# Minibinder mutations against a Streptomyces GGDEF domain-containing protein

The target was a GGDEF domain-containing protein from Streptomyces.

Target sequence: MGDSHTHGLAVLFFALRDFKAINTRFGHDAGDGVLVEVARRLGEAVRDGDTVARYGGDEFVVLADGLDAAGAHTAAVWMQDRIHLPIPLGDQTVRMHAGVGIAWAQCGTAPADILRAARGFSS

Starting binder: MKADITYIDKRKGKTYHFEAEGYLREDGTIDIYIKTPEGLRKLPRPPRQILLLFQILFAKEKEEQQ

Co-folded model of the target and the binder:
């Protein structure tokens, strides 16, 4: 991979809605399975050089370098759609909804400034 | 702060999966440890994206507490 032009950094936040209900209804092993599957789908959707992290139990962040602002939005929608696909859970399937927050910033922007630029939307 | 991280190194074509813990110091620096079978090991020079990840997560946590 040679040096290429970098458009900016996309920071994509995903929060699973009602994840506690999955643990309550199906148990913590099932909830863990949902988290693993969501992480797998996000990992499948990112490119080389990107980072996917899960934090706070049911929240995820994706760092994707080299996207412009429109590309960040497109990636966020794509990943959200992947999360919304049915998730197998033993003999059953479940559907998770994820809220998404999108921030895009030029290289060198301080983290707090990135967060102030962030915009969120619900699906 | 704890995170389960998938990091893709484009130059090496490698994907890394690990659990990490970040600790925000008073001066604003962040110590980052990875979880190994022997316990937590400090990353003395964490990759740029990993450091940035924790900087963002700590900033987000602070905003949510206000």
């Amino acid at each position: 991979m040679g040096d290429s032009h970098t458009h900016g950094l996309a920071v994509l936040f995903f929060a699973l809605r009602d994840f506690k209900a999955i643990n309550t209804r199906f148990g913590h092993d099932a909830g863990d399975g949902v988290l693993v599957e969501v992480a797998r789908r996000l990992g499948e959707a990112v490119r080389d050089g990107d980072t996917v992290a899960r934090y706070g139990g049911d929240e995820f962040v994706v760092l994707a370098d080299g996207l412009d602002a429109a590309g960040a939005h497109t990636a966020a929608v794509w990943m959200q759609d992947r999360i919304h696909l049915p998730i197998p859970l033993g003999d059953q399937t479940v559907r998770m909804h994820a809220g998404v927050g999108i921030a895009w910033a030029q290289c060198g922007t301080a983290p707090a400034d990135i967060l102030r630029a962030a915009r969120g939307f619900s699906s | 702060m704890k995170a389960d991280i998938t990091y893709i190194d484009k130059r090496k074509g490698k994907t890394y999966h690990f659990e990490a813990e970040g600790y925000l110091r008073e001066d604003g620096t962040i110590d980052i440890y990875i979880k190994t079978p022997e316990g937590l090991r400090k990353l003395p020079r964490p990759p740029r994206q990993i450091l940035l990840l924790f900087q963002i997560l700590f900033a987000k946590e602070k905003e949510e507490q206000q």

All structures and binding changes described here were predicted computationally, not measured.

## Y7F + Q49N

Y7F + Q49N was predicted to bind more tightly than the starting binder and became the incumbent. On the binder's first strand, Tyr7 had only grazed the target, whereas Phe7, lacking the hydroxyl, rested against target Gly49. On the first helix, the shorter Asn49 kept Gln49's hydrogen bond to target Thr51 but lost the one to the Gly49 backbone. Neither mutation could be credited alone.

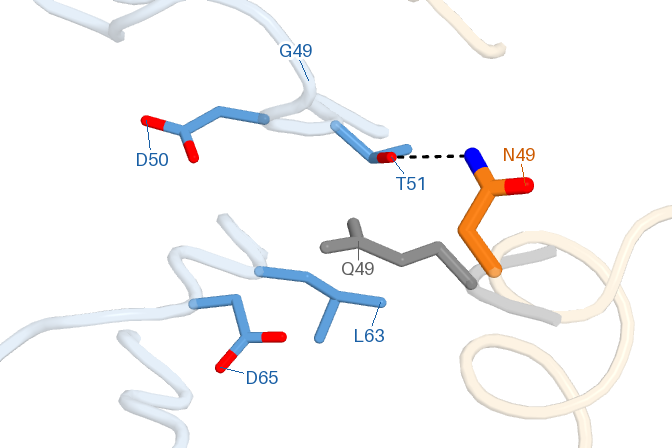
Q49N near target Gly49, Thr51 and Asp65, with the old side chain gray, the new one orange and target residues blue. Throughout, dashed lines are the polar contacts of just the one model drawn; only those that persist from model to model count as bonds in the text.

## A3P + E38K

Predicted affinity rose with A3P + E38K, and both mutations were carried forward. Binder Pro3, like the alanine before it, only brushed the target strand around Arg54 and Tyr55. Loop position 38 made no lasting contact with either charge, so the contacts did not explain the gain.

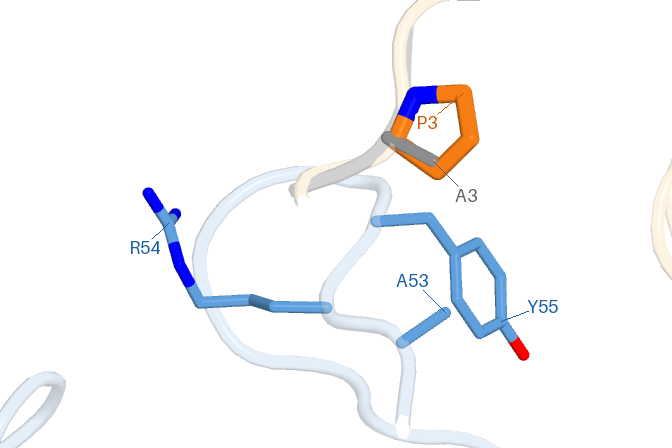
A3P beside target Ala53, Arg54 and Tyr55.

## F7I + L52N

F7I + L52N underperformed the incumbent in silico. Binder Ile7 lost the ring's contact with target Gly49, and the neighboring Ile8 lost its backbone hydrogen bonds to target Gly49 and Asp50. In the helix, Asn52 touched target Pro111 instead of Leu9. A small polar residue probably suited this nonpolar patch poorly, though the weakened strand pairing could also have been responsible.

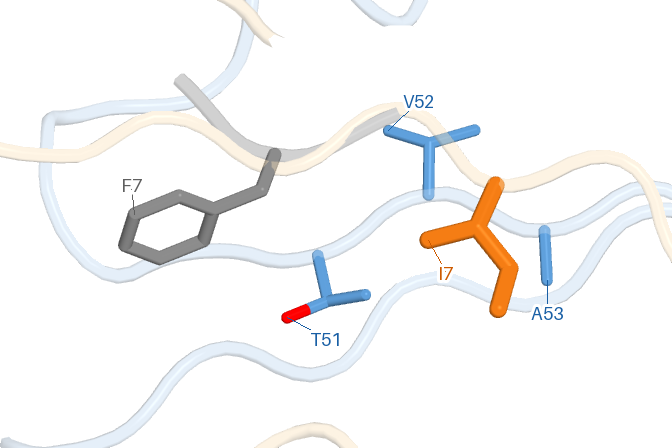
F7I near target Thr51, Val52 and Ala53, with the old binder laid onto the new pose.

## P3V + K10N

The P3V + K10N mutant was predicted to bind more weakly and was dropped. Binder Val3 stayed as peripheral as proline. Asn10 retained Lys10's contacts with target Asp48 but lost the hydrogen bond to the Val46 backbone, plausibly because it was too short to reach. Binder Ile8 and Arg11 also lost backbone hydrogen bonds to this region.

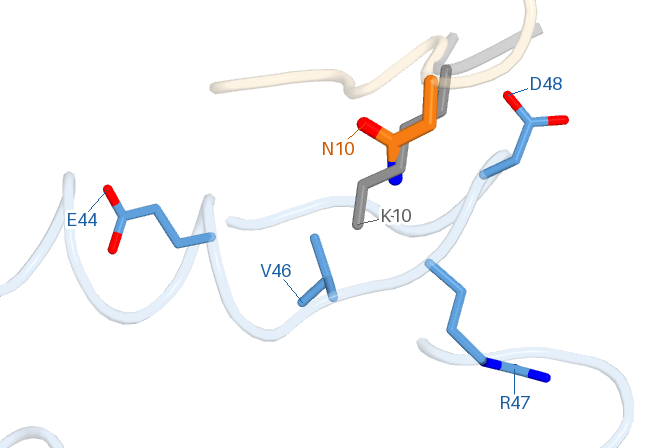
K10N near target Glu44, Val46, Arg47 and Asp48.

## P3Q + L52Y

Predicted affinity rose sharply with P3Q + L52Y, which became the incumbent. Binder Gln3 made no persistent contact. Where Leu52 had met only target Leu9, Tyr52 lay against Leu9, Leu63 and Thr109 and hydrogen-bonded to the Thr109 backbone. A large ring with a polar tip appeared well suited to a nonpolar patch edged by exposed backbone.

The pose also shifted. Binder Thr6 changed its backbone partner from target Val52 to Arg54, displacing Asp4 and ending that residue's salt bridge, while Ile5 and Phe7 settled against target Ala53. Tyr52 was the more visible contributor, but removing proline might have helped the strand slide.

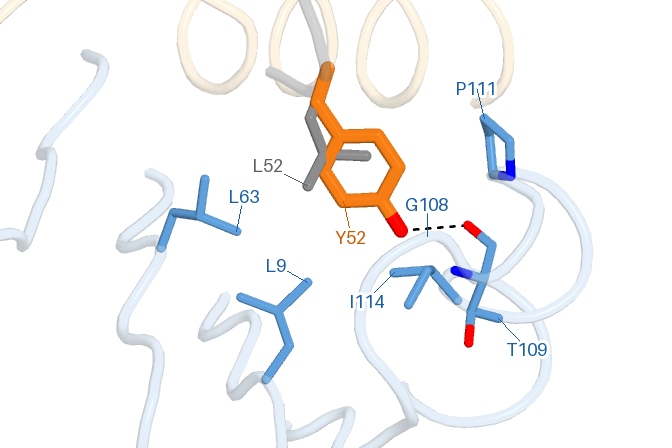
L52Y among target Leu9, Leu63, Thr109 and Pro111.

## L53H + K60Y

L53H + K60Y was expected to reduce affinity greatly, so the incumbent stayed. Binder Leu53 had nestled against target Thr51, Val61 and Leu63. His53 added hydrogen bonds to Thr51 and Tyr55, but burying a polar ring there may have cost more than they returned. Binder Tyr60 lay against target Leu115 and Arg119, giving up Lys60's salt bridge to Glu59 and its contacts with Phe13 and Tyr55.

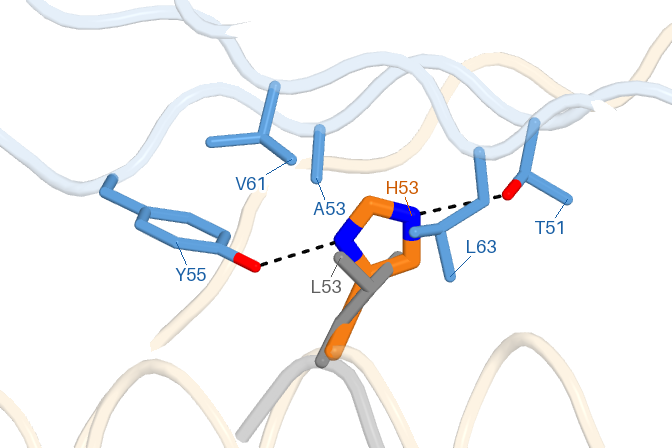
L53H among target Thr51, Ala53, Tyr55, Val61 and Leu63.

## D4Y + E63K

D4Y + E63K underperformed by a wide margin in silico and was set aside. Binder position 4 only skimmed the target with either residue. In the helix, Glu63 had leaned on target Leu115 and formed a salt bridge with Arg119, whereas Lys63 lost the bridge and hardly reached the surface. A positive charge near target Arg116 and Arg119 was the likeliest liability.

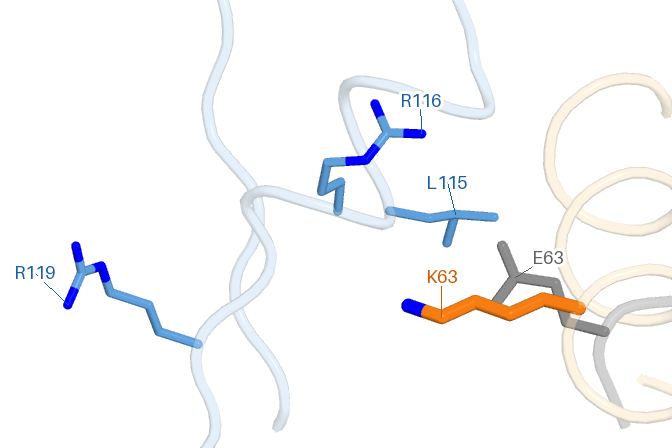
E63K near target Leu115, Arg116 and Arg119.

## K10R + L57I

Predicted affinity was essentially unchanged by K10R + L57I, and the incumbent was retained. Binder Arg10 preserved Lys10's backbone pairing with target Gly49 and Asp50 and its hydrogen bond to the Val46 backbone, though not the one to Gly43. Binder Ile57 kept Leu57's contact with target Tyr55 and added Val61. Both conservative swaps seemed tolerated, unless their effects cancelled.

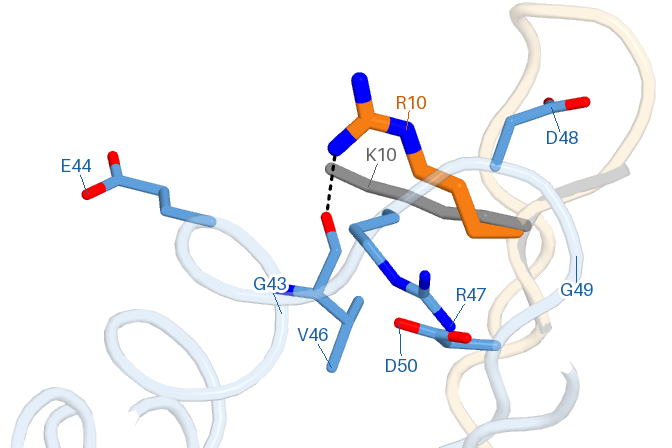
K10R beside target Gly43, Val46, Arg47, Asp48, Gly49 and Asp50.

## R11N + K12H

R11N + K12H was predicted to bind more weakly and was not kept. Binder position 11 remained marginal, and His12 preserved Lys12's backbone hydrogen bond to target Asp48. These small changes explained little, although removing positive charge near that aspartate might have mattered. Further along the strand, binder Ile8 and Asp9 slipped away from target Gly43 and Thr51.

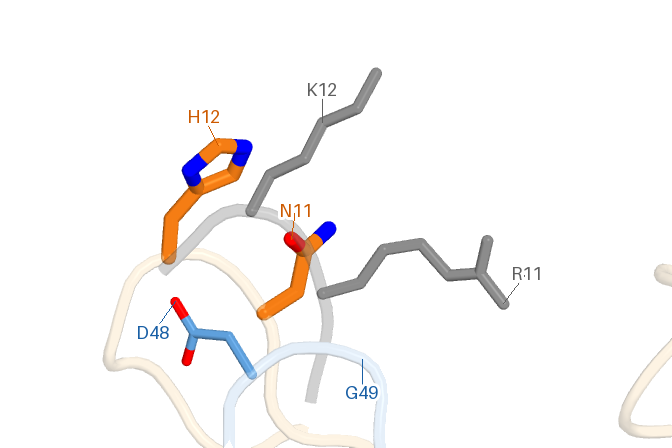
R11N and K12H near target Asp48 and Gly49.

## T6D + F7R

Predicted affinity fell steeply with T6D + F7R, leaving the incumbent in place. Binder Asp6 kept Thr6's backbone bond to target Arg54 and added a salt bridge to it. However, Arg7 moved to target Thr51, abandoning Phe7's nonpolar contact with Ala53, and binder Lys10 lost its backbone pairing with target Asp50. The charged pair may have unsettled the strand.

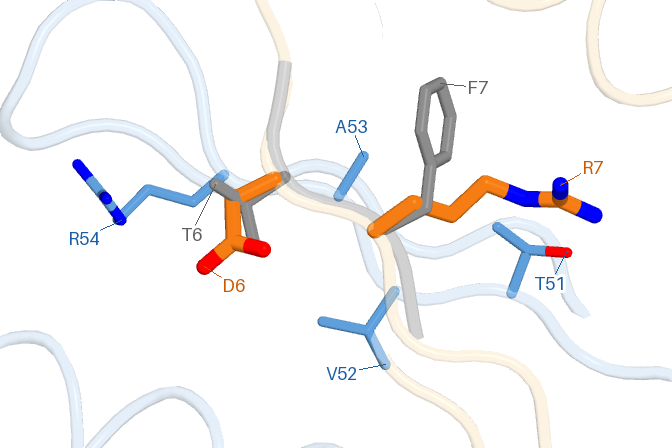
T6D and F7R along target Thr51, Val52, Ala53 and Arg54.

## I5Y + K10S

I5Y + K10S was predicted to bind much more weakly and was discarded. Binder Tyr5 made no stable contact where Ile5 had met target Ala53. Ser10 lost both Lys10's hydrogen bonds to the backbone of target Gly43 and Val46 and its pairing with Gly49 and Asp50. As with asparagine, a short side chain seemed unable to secure this end of the strand.

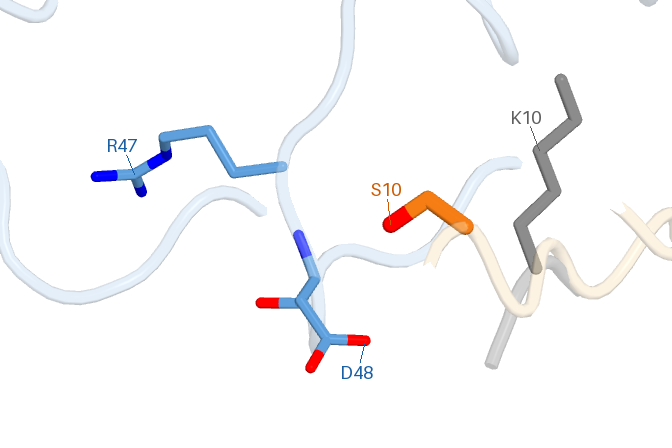
K10S near target Arg47 and Asp48, with the old binder laid onto the new pose.

## F7L + Y52F

The F7L + Y52F mutant underperformed in silico and was not carried forward. Binder Leu7 made only glancing contact where the ring had covered target Ala53. Phe52 still met target Leu9 but, without the hydroxyl, lost the bond to the Thr109 backbone and traded Leu63 and Thr109 for Pro111 and Ile114. This suggested that the hydroxyl helped position the ring, although F7L could have shared the blame.

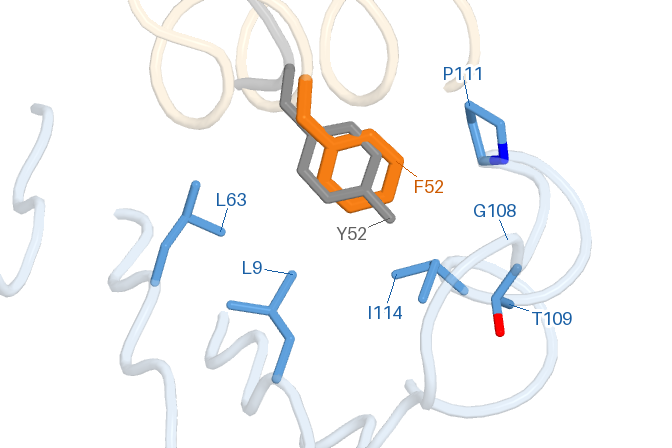
Y52F among target Leu9, Leu63, Thr109, Pro111 and Ile114.

## T6D + L57F

T6D + L57F was expected to reduce affinity substantially, and the incumbent stood. Binder Asp6 again formed a salt bridge with target Arg54. Phe57 spread from target Tyr55 onto Ala53 and Val61, but binder Ile56 and Lys60 lost contact with target Val11 and Phe13, respectively. The bulky ring may have pried the helix away. Aspartate, a poor strand former present in both T6D mutants, was also suspect.

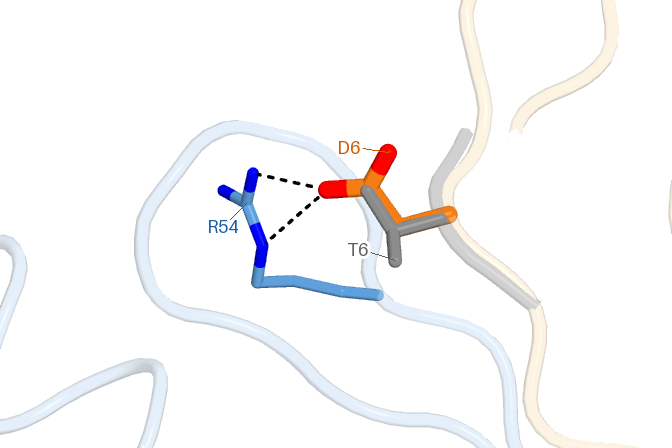
T6D beside target Arg54.

## K10W + G13K

Predicted affinity dropped heavily with K10W + G13K, which was rejected. Binder Trp10 rested on target Gly43 but made none of Lys10's hydrogen bonds. In the following loop, Lys13 lost Gly13's backbone bond to target Asp48. The rigid indole probably could not mimic a slender, flexible hydrogen-bond donor, and the loop may have needed glycine's freedom.

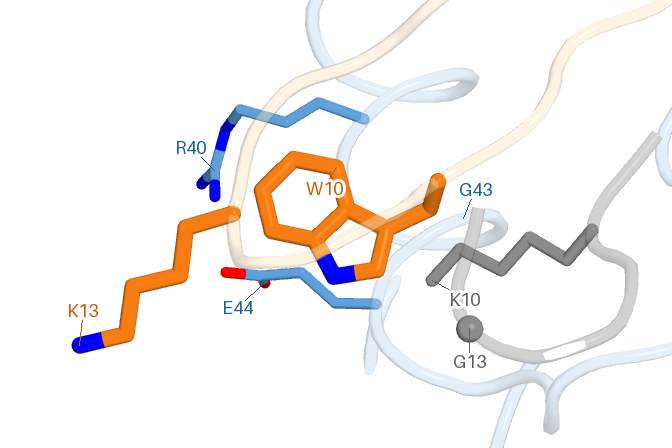
K10W and G13K with target Arg40, Gly43 and Glu44, the old binder laid onto the new pose.

## I56K + L57R

I56K + L57R underperformed drastically in silico and was dropped. No reliable bound arrangement emerged, so its contacts could not be read. In the incumbent, binder Ile56 had sat against target Val11, Phe13 and Pro111, and Leu57 against Tyr55. Putting charges into this hydrophobic center probably prevented the helix from docking.

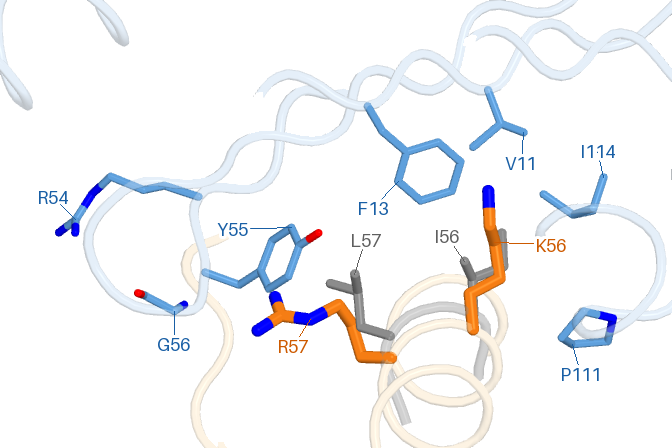
I56K and L57R laid onto the earlier design's pose, near target Val11, Phe13, Tyr55 and Pro111.

## D4S + Q55R

D4S + Q55R was predicted to bind far more weakly, so neither mutation was kept. Binder Ser4 lost Asp4's faint contact with target Arg54 and Tyr55, while Arg55 pressed closer to target Pro111 than Gln55 had. Neither change explained so large a decline. Binder Asp9 lost its hold on target Thr51, but that had happened in several unrelated mutants too.

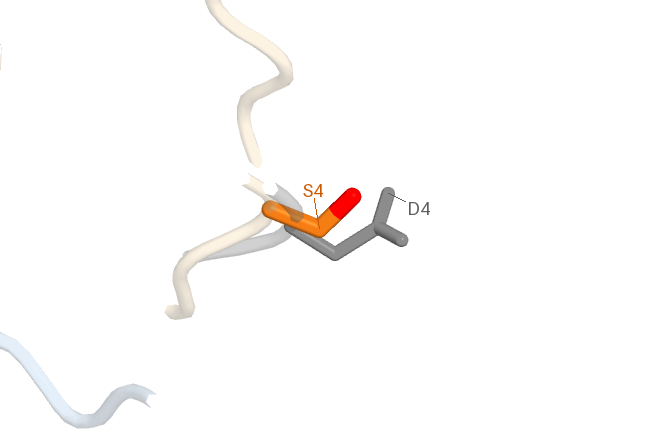
D4S, with no target residue close enough to be drawn.

## I5T + K60R

Predicted affinity fell markedly with I5T + K60R, and the incumbent remained. Binder Thr5 exchanged Ile5's contact with target Ala53 for a hydrogen bond to the Arg54 backbone. Arg60 stayed against target Tyr55 and bonded to its backbone, but lost Phe13, Leu115 and the Glu59 salt bridge. Positive charge alone thus did not reproduce lysine's modelled fit.

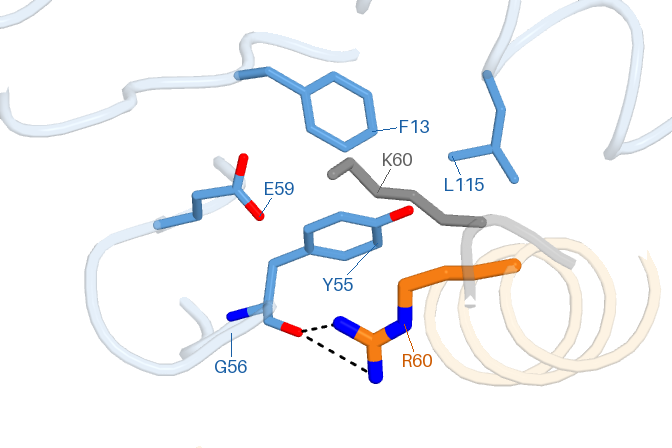
K60R near target Phe13, Tyr55, Glu59 and Leu115.

## I5L + K60E

I5L + K60E was expected to reduce affinity severely and was not adopted. Binder Leu5 moved from target Ala53 to Tyr55. Glu60 gained a salt bridge to target Arg119 and a hydrogen bond to Tyr55, but lost Phe13 and brought its negative charge close to Glu59. Every Lys60 replacement had lost those Phe13 and Glu59 interactions, a plausible common cause, though each came with another mutation.

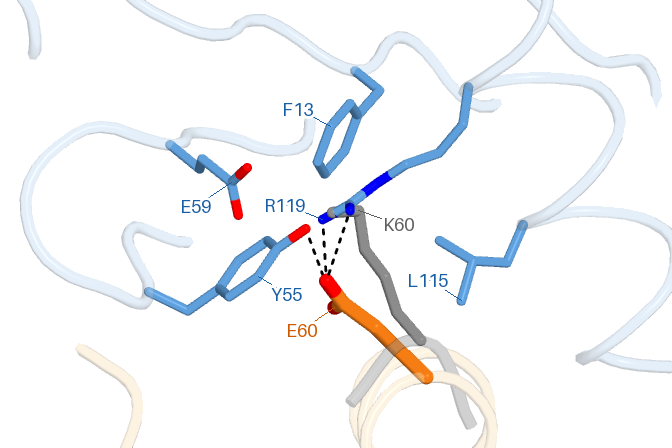
K60E among target Phe13, Tyr55, Glu59, Leu115 and Arg119.

## The resulting design

The best design overall was the P3Q + L52Y mutant, which differed from the start by A3Q + Y7F + E38K + Q49N + L52Y. It was predicted to bind much more tightly than the starting binder, with a confidently modelled interface.

Final binder: MKQDITFIDKRKGKTYHFEAEGYLREDGTIDIYIKTPKGLRKLPRPPRNILYLFQILFAKEKEEQQ

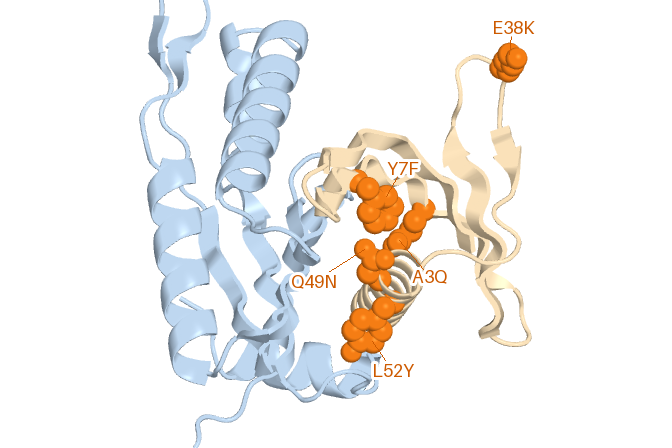
The whole final complex, with the target pale blue, the binder pale orange and side chains that differ from the start as orange spheres.

## What the predictions favored against this target

The predictions favored a binder strand paired with the target backbone from Gly49 to Arg54, alongside a helix covering the adjacent hydrophobic surface. Because mutations came in pairs, preferences at individual positions remained inferences.

On the binder strand, Ile5 and Phe7 suited target Ala53. Position 10 favored lysine or arginine, long enough to hydrogen-bond to the target backbone at Val46, and Gly13 let the following loop meet target Asp48.

On the binder helix, Tyr52 combined contact with target Leu9 and Leu63 with a hydrogen bond to the Thr109 backbone. Positions 53, 56 and 57 favored medium-sized aliphatic side chains against target Val61, Val11, Phe13 and Tyr55. Asn49 bonded to target Thr51, while Lys60 and Glu63 complemented target Glu59 and Arg119, respectively.

The predictions disfavored mutants with charged, polar or bulky residues at binder positions 53, 56 and 57, short or rigid side chains at 10, aspartate at 6, or reversed charges at 60 and 63. New salt bridges and hydrogen bonds repeatedly failed to raise predicted affinity when strand pairing or hydrophobic contact was lost along the way.